Q: How can a small helical binder grip a surface where exposed nonpolar side chains lie among acidic residues and open stretches of backbone?

A: That is the problem posed by this site on a DUF115 domain-containing protein from unclassified Candidatus Poseidoniales. All structures and effects discussed here are computed, and none is confirmed by experiment.

Q: Take these two chains.

Target: MAGLIRRMVLRPTEVAILGAAVEADEVLRVLERPALLVAADGSAGVLSTLPDSTAERAWSRLACIVSDGDGGQGTIEAVKRGIPVFLHAHGDNFAEWASLLEIAAGSATPSPLVLTHQTPTTIPGMHNPGGFTDGDRAACVVRSMGVPNEAITMLGTRIDVVGRWSGVTDPDTKMQKLQWMDRVLRTLEINY

Starting binder, 64 residues: QGKYGHLSPKELKALRNRVIRRIERLIKEQKKARRETSSKRQKEAHKDFIFYLKIALNYLLAQQ

The predicted pose of the binder on its target:
């Protein structure tokens, strides 16, 4: 984790957070700048839609994943690549944790997997960075590392649609959570 | 809420117990891998990963 924090703050580095509605063109434009990527939900899946050489450049810039474990093939690929994961714990997603933990355990250098929660109580050994969806939680995580708002760019973060890279979820429940995401991002004064 | 909402309380408890056993097995395997490598970088990675596995295990055990 210290290495991730140093990567994000030692130089004035833009951090582009890929939301569930992110499109390949948005990633292509960001790659023209020296930005780091942070993928929320299943949004790392957008990288598989890029030409192979461009996709590898994007993977090399992906600093971490913020996910609840239901982010599909993009999240699995990130874990195989040793990319750090902020893994959100809620109710009954523990089978998804175990699957990602097994994939990470197969590496000679297993990447960090940090459990996060959003309950009002302190849970020993777990972090509560804030946020209601993976997208706003990713913004909270990036800020907690010391990245200022002006260095954060939100890509594919929308309150009016359930994005392509959303996990398997009830659309009405997801739309309600997006309203809370809007409140969190407004409170943080992050434009999107 | 979760994709396992169709499970009875008994079925959910059984699933949780299977996940607990998987994590306990991973901890044992990681301790072995840490002992067997000569790389300091790999030893430190295994040490850190065991720490994360224990946090996950404790969270699941507290739900029982």
């Amino acid at each position: 984790m210290a290495g991730l924090i140093r990567r994000m703050v030692l130089r004035p580095t833009e951090v582009a957070i890929l939301g569930a509605a992110v499109e390949a063109d948005e990633v292509l434009r960001v790659l023209e700048r020296p930005a780091l990527l942070v993928a929320a939900d299943g949004s790392a899946g957008v990288l598989s839609t890029l030409p192979d050489s461009t996709a590898e450049r994007a993977w090399s810039r992906l600093a971490c994943i913020v996910s609840d474990g239901d982010g599909g093939q993009g999240t699995i690929e990130a874990v195989k690549r040793g990319i750090p994961v902020f893994l959100h714990a809620h109710g009954d997603n523990f089978a998804e944790w175990a699957s990602l933990l097994e994939i990470a355990a197969g590496s000679a250098t297993p990447s960090p997997l940090v459990l996060t929660h959003q309950t009002p109580t302190t849970i020993p050994g777990m972090h509560n960075p804030g946020g209601f969806t993976d997208g706003d939680r990713a913004a909270c995580v990036v800020r907690s590392m010391g990245v200022p708002n002006e260095a954060i760019t939100m890509l594919g973060t929308r309150i009016d649609v359930v994005g392509r890279w959303s996990g398997v979820t009830d659309p009405d429940t997801k739309m309600q959570k997006l309203q809370w995401m809007d409140r969190v991002l407004r409170t943080l004064e992050i434009n999107y | 809420q979760g994709k396992y909402g169709h499970l009875s309380p008994k079925e959910l408890k059984a699933l949780r117990n299977r996940v607990i056993r998987r994590i306990e097995r991973l901890i044992k395997e990681q301790k072995k891998a840490r002992r067997e490598t000569s790389s300091k970088r790999q030893k430190e990675a295994h040490k850190d990963f065991i720490f994360y596995l224990k946090i996950a295990l404790n969270y699941l055990l507290a739900q029982q």

How do they meet?

A: The binder's opening loop lies by target D70, D92 and E96. Its first helix runs from target F94 to A105, and its second spans A108 to M126 and reaches W97. Each round modifies the best design so far and is compared with it.

Q: Binder A45, in the second helix, rests against target T109. What does A45S do?

A: The complex is predicted to be about as stable, and the replacement is not kept. Serine, similarly small, preserves the contact.

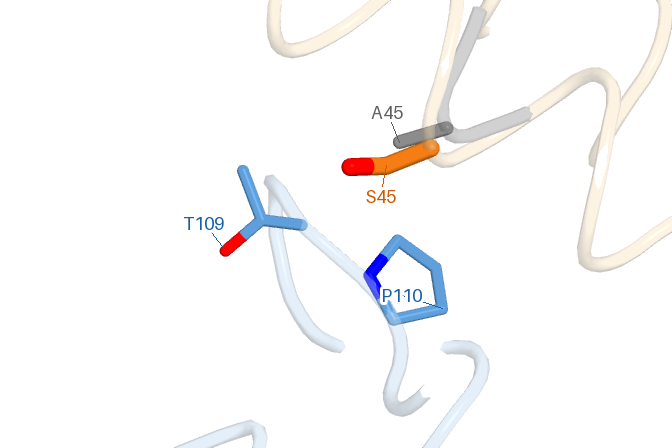
A45S near target T109 and P110, with the old side chain gray, the new one orange and target residues blue. Dashes in these pictures mark polar contacts in a single prediction; the description keeps to bonds found in a majority of the models.

Q: What about R41M, A45N, F49Y and I55Y together? Binder R41 grazes target T109, A45 touches it, F49 covers L101, A104, A105 and P110, and I55 meets G125.

A: The set is predicted to destabilize the complex greatly. M41 and N45 make no lasting contact, Y55 shifts to target L115, and Y49 leaves L101 while hydrogen-bonding to the S111 backbone. Binder Q42 and H46 also lose their hold, so the helix probably sits less well, though no single replacement can be blamed.

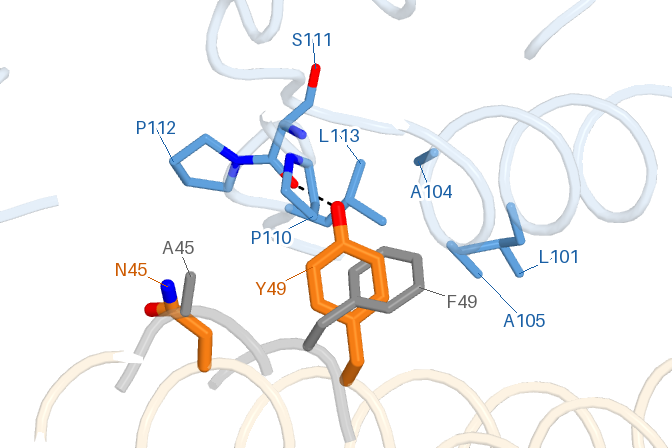
F49Y and A45N near target L101, A104, A105, P110 and S111.

Q: G2, in the binder's opening loop, brushes target D92. How does G2S fare?

A: Predicted stability hardly moves, so glycine stays. Serine hydrogen-bonds to D92, perhaps merely replacing bonds to water.

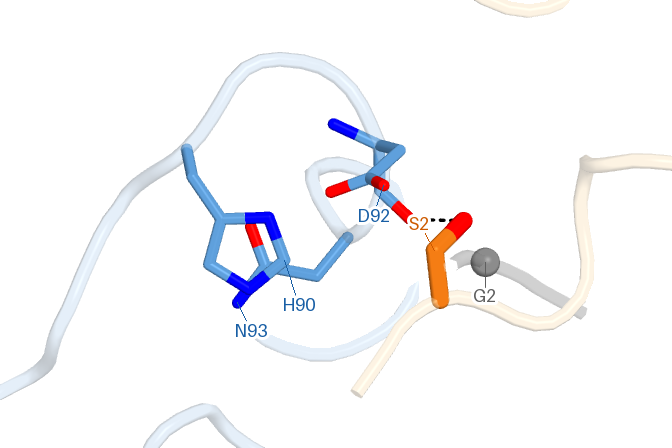
G2S beside target H90, D92 and N93.

Q: And E24K, where the binder's first helix makes no lasting target contact?

A: The charge reversal is predicted to be neutral and is dropped. Lysine does not engage the target either.

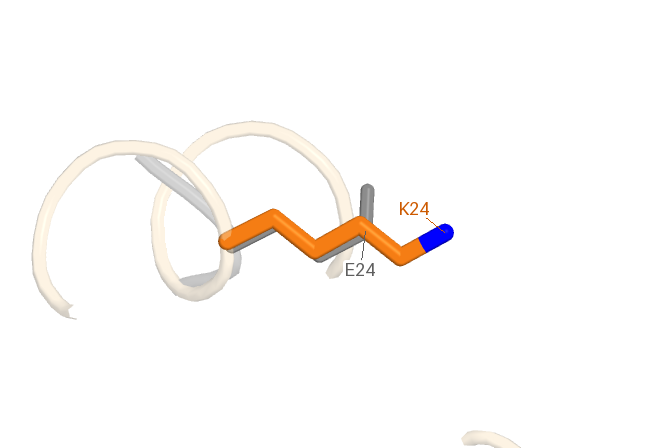
E24K, with no target residue close enough to draw.

Q: Binder Y59, late in the second helix, nestles among target A89, W97, I123 and M126. What follows from Y59F?

A: No real change is predicted, and tyrosine remains. Phenylalanine loses I123 but holds the rest, suggesting that the hydroxyl is dispensable.

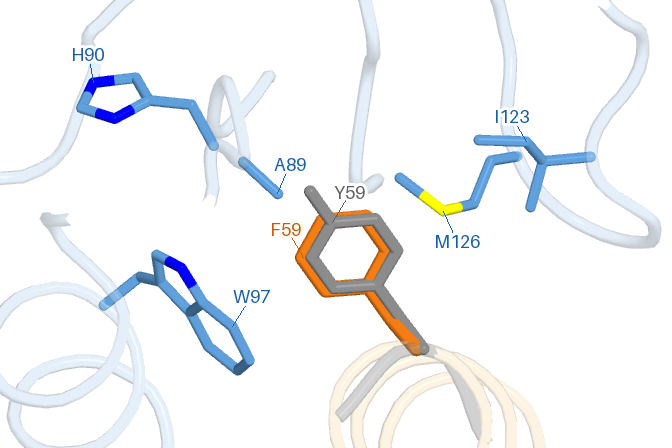
Y59F among target A89, W97, I123 and M126.

Q: R16, in the binder's first helix, leans on target F94. What about R16M?

A: It is predicted to leave stability level and is set aside. Methionine also meets F94, so arginine probably contributes through its hydrocarbon stem.

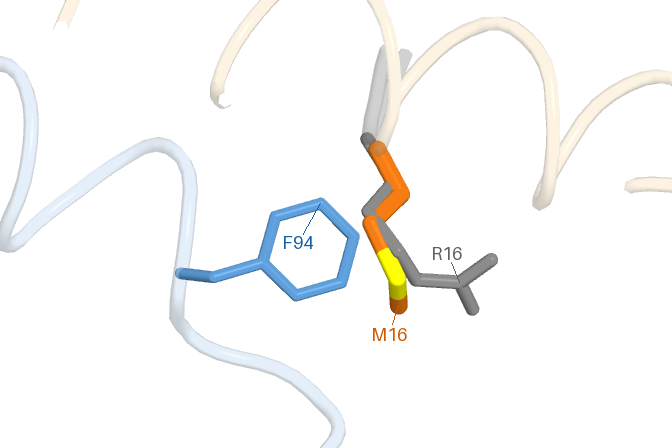
R16M beside target F94.

Q: Y4, in the binder's loop, lies against target D92 and A95. What does Y4H do?

A: It is predicted to stabilize the complex and is carried forward. Histidine only grazes D92, A95 and E96, but the backbone of binder K3 gains a hydrogen bond to D92. The smaller ring may let the loop settle against this acidic patch.

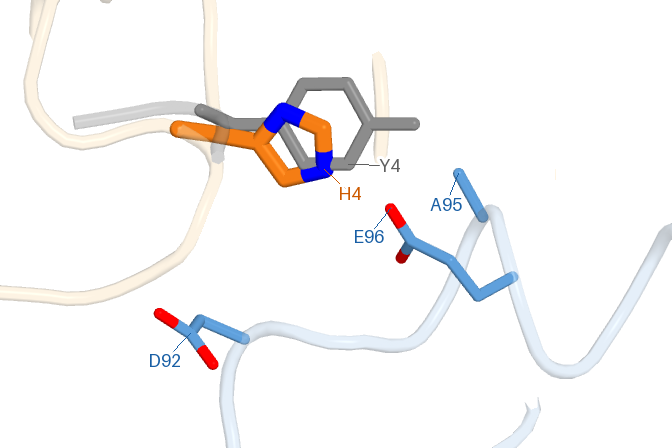
Y4H near target D92, A95 and E96.

Q: Binder R22, in the first helix, touches target A98 and forms a salt bridge with E102. How does R22Y compare?

A: This replacement is predicted to destabilize the complex. Tyrosine touches both residues but cannot pair charges with E102, the likely cost.

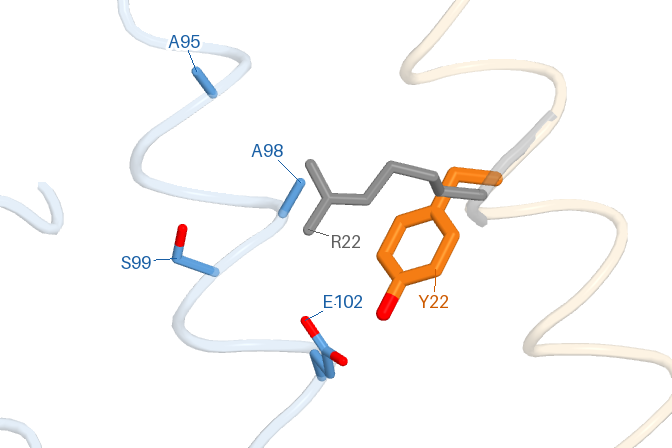
R22Y near target A98 and E102.

Q: A turn further along, binder L26 lies against target L101 and E102. What happens with L26D?

A: It is predicted to destabilize the complex severely. Aspartate touches only A105. It probably suffers both from uncovering L101 and from placing negative charge near E102.

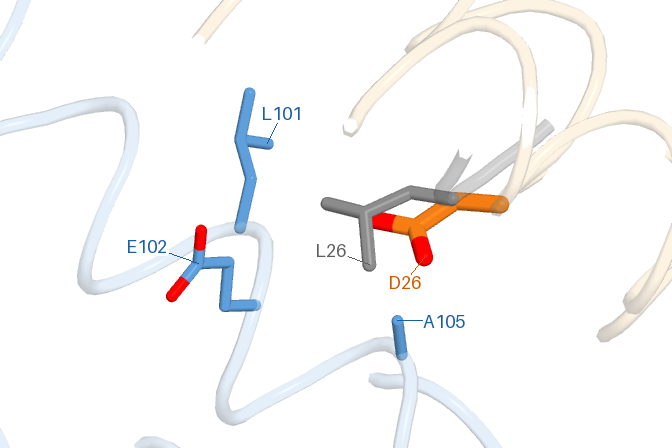
L26D near target L101, E102 and A105.

Q: With H4 in place, the backbone of binder G2 hydrogen-bonds to target D92. What does G2S do in this setting?

A: Again predicted stability is unchanged, and glycine stays. Binder residues 2 and 3 lose their bonds to D92 while Q1 gains one to target H90, possibly an even trade.

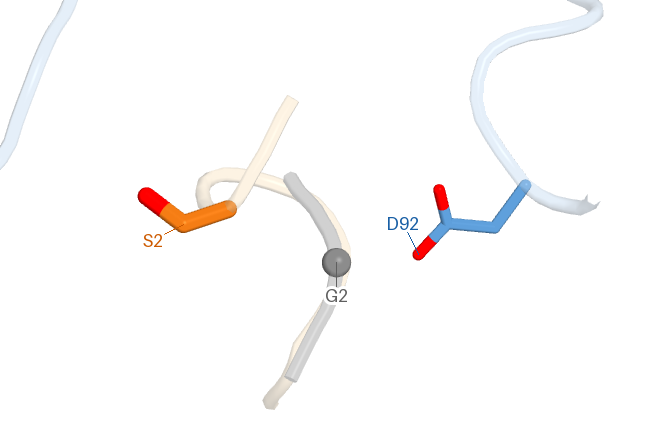
G2S beside target D92.

Q: Binder L15, in the first helix, contacts target F94 and A95. What about L15F?

A: It is predicted to destabilize the complex sharply. Phenylalanine keeps both partners, while binder V19 loses A95. The ring may be too bulky, but the contacts do not explain so large an effect.

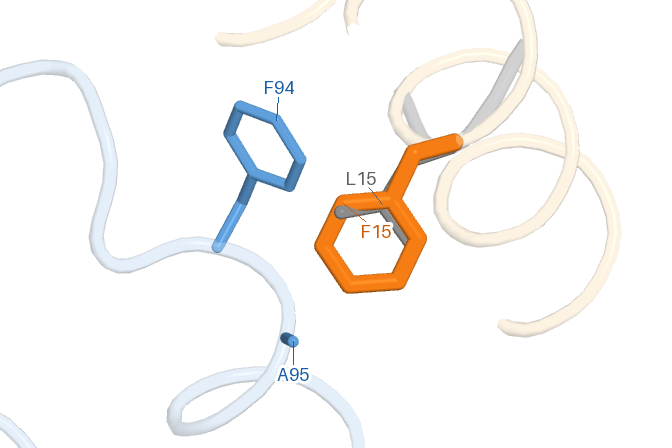
L15F against target F94 and A95.

Q: A turn earlier, binder L12 skims target F94. And L12I?

A: The prediction is essentially the same, so leucine remains. Isoleucine's touch is just as light, which probably makes the branching unimportant.

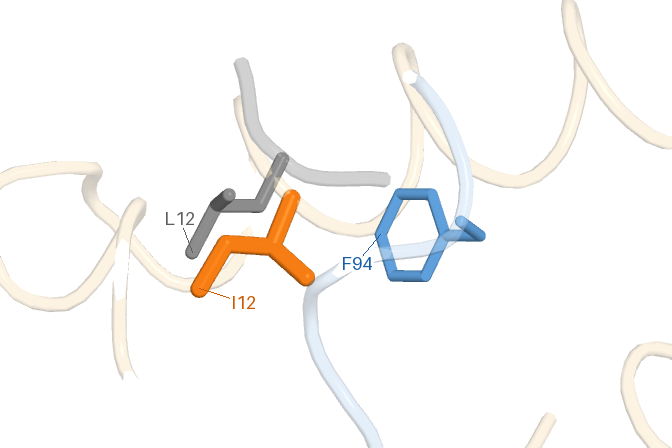
L12I near target F94.

Q: Binder I55 now reaches target L115 and G125. What does I55T bring?

A: No net change is predicted, and it is not adopted. Threonine keeps only G125, but binder F51 and Y52 pick up contacts nearby that may compensate.

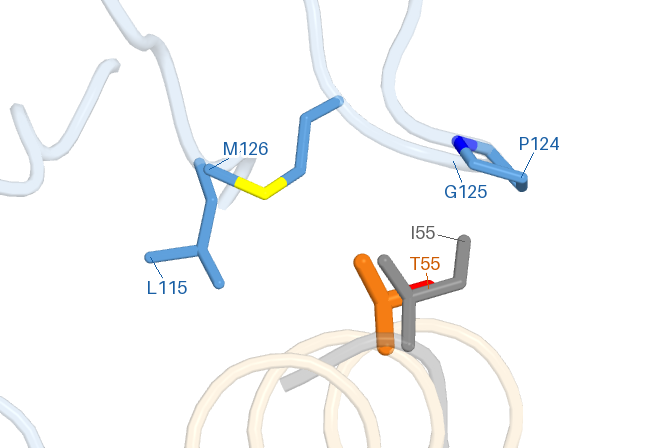
I55T near target L115 and G125.

Q: Binder R16 still rests on target F94. How does R16L fare?

A: Predicted stability holds steady, and arginine stays. Leucine meets F94 as methionine does, again suggesting that charge matters little here.

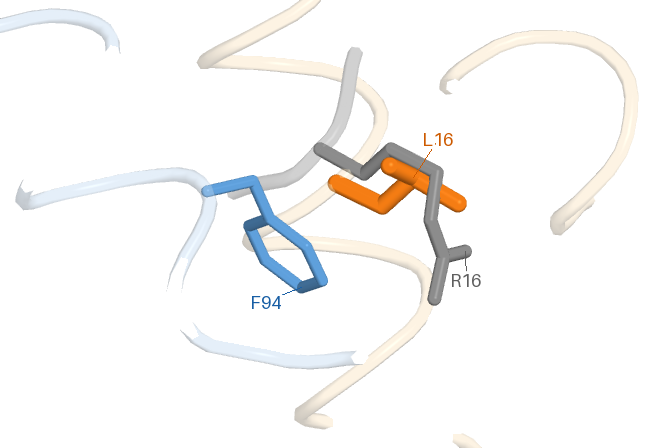
R16L beside target F94.

Q: Binder Y52, in the second helix, lies against L113 on a target strand. What does Y52N do?

A: It is predicted to stabilize the complex and joins the best design so far. Asparagine retains the contact and hydrogen-bonds to the L113 backbone. Its short amide probably suits the strand's accessible polar groups.

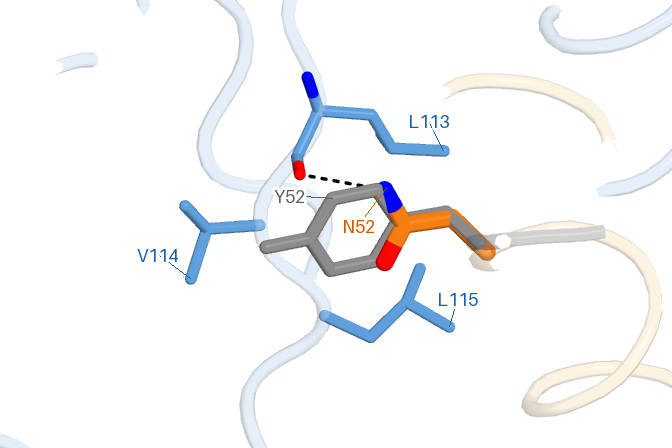
Y52N beside target L113, V114 and L115.

Q: Binder Q30, late in the first helix, touches target A105 and hydrogen-bonds to its backbone. What about Q30Y?

A: It is predicted to destabilize the complex strongly. Tyrosine keeps that bond, adds one to the S107 backbone and reaches P110. However, binder V19, R22 and L26 lose contact with target A95, A98 and L101, respectively, so the ring may push the helix out of position.

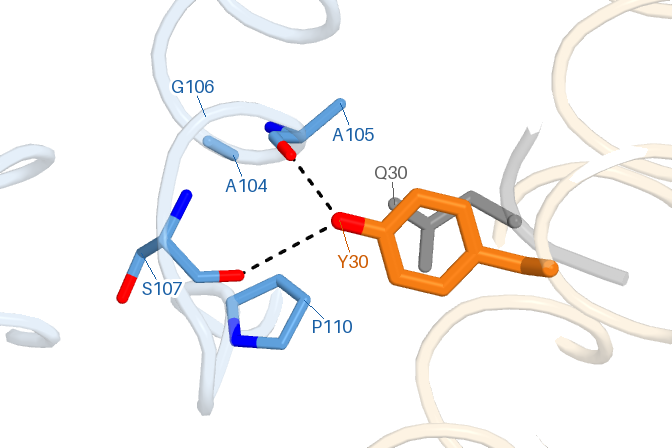
Q30Y near target A105, S107 and P110.

Q: What about V19L, R21K, R25K and H46K together? In the binder's first helix, V19 contacts target F94, A95 and A98, R21 has no lasting partner, and R25 forms a salt bridge with E102. In the second, H46 touches P110 and hydrogen-bonds to the A108 backbone.

A: The combination is predicted to stabilize the complex, and all four are kept. L19 exchanges A95 for W97, K21 and K25 make no lasting contact, and K46 preserves histidine's interactions. Binder K3 also gains a salt bridge with target D68. Leucine may fill the aromatic patch better, but its effect cannot be separated from the others.

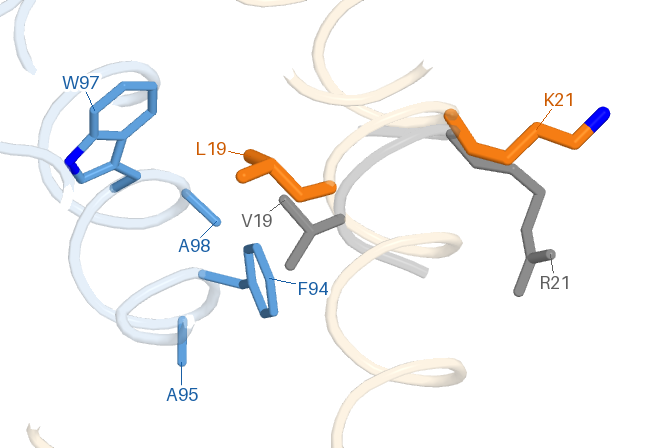
V19L and R21K, with target F94, A95, W97 and A98.

Q: Which design is best overall?

A: The one carrying Y4H, V19L, R21K, R25K, H46K and Y52N. It has a confidently modelled interface and is predicted to stabilize the complex greatly relative to the start.

Final binder: QGKHGHLSPKELKALRNRLIKRIEKLIKEQKKARRETSSKRQKEAKKDFIFNLKIALNYLLAQQ

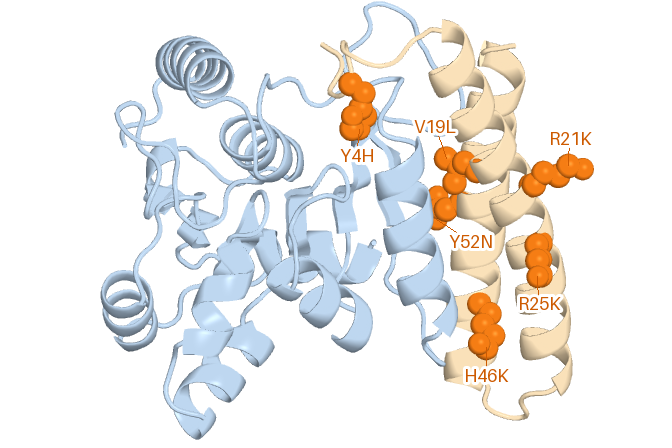
The final complex, with the target pale blue, the binder pale orange and changed side chains as orange spheres.

Q: What does this target want from a binder?

A: The predictions favor nonpolar cover over target F94, W97, A98 and L101, supplied by leucines at binder positions 15, 19 and 26. Aromatic rings at binder 49 and 59 cover the patches around target A104 and M126, although position 49 is varied only within a group.

Among polar contacts, they favor arginine at binder 22 facing target E102, and histidine at 4 by D92 and E96, with K3 paired to D68 and D70. Amides at binder 30 and 52 suit the target backbone at A105 and L113. Binder positions 2, 12, 16 and 24 appear tolerant, as do serine at 45 and threonine at 55.

They disfavor an acid at binder 26 and bulky rings at 15, 22 and 30, even when a ring makes additional contacts of its own.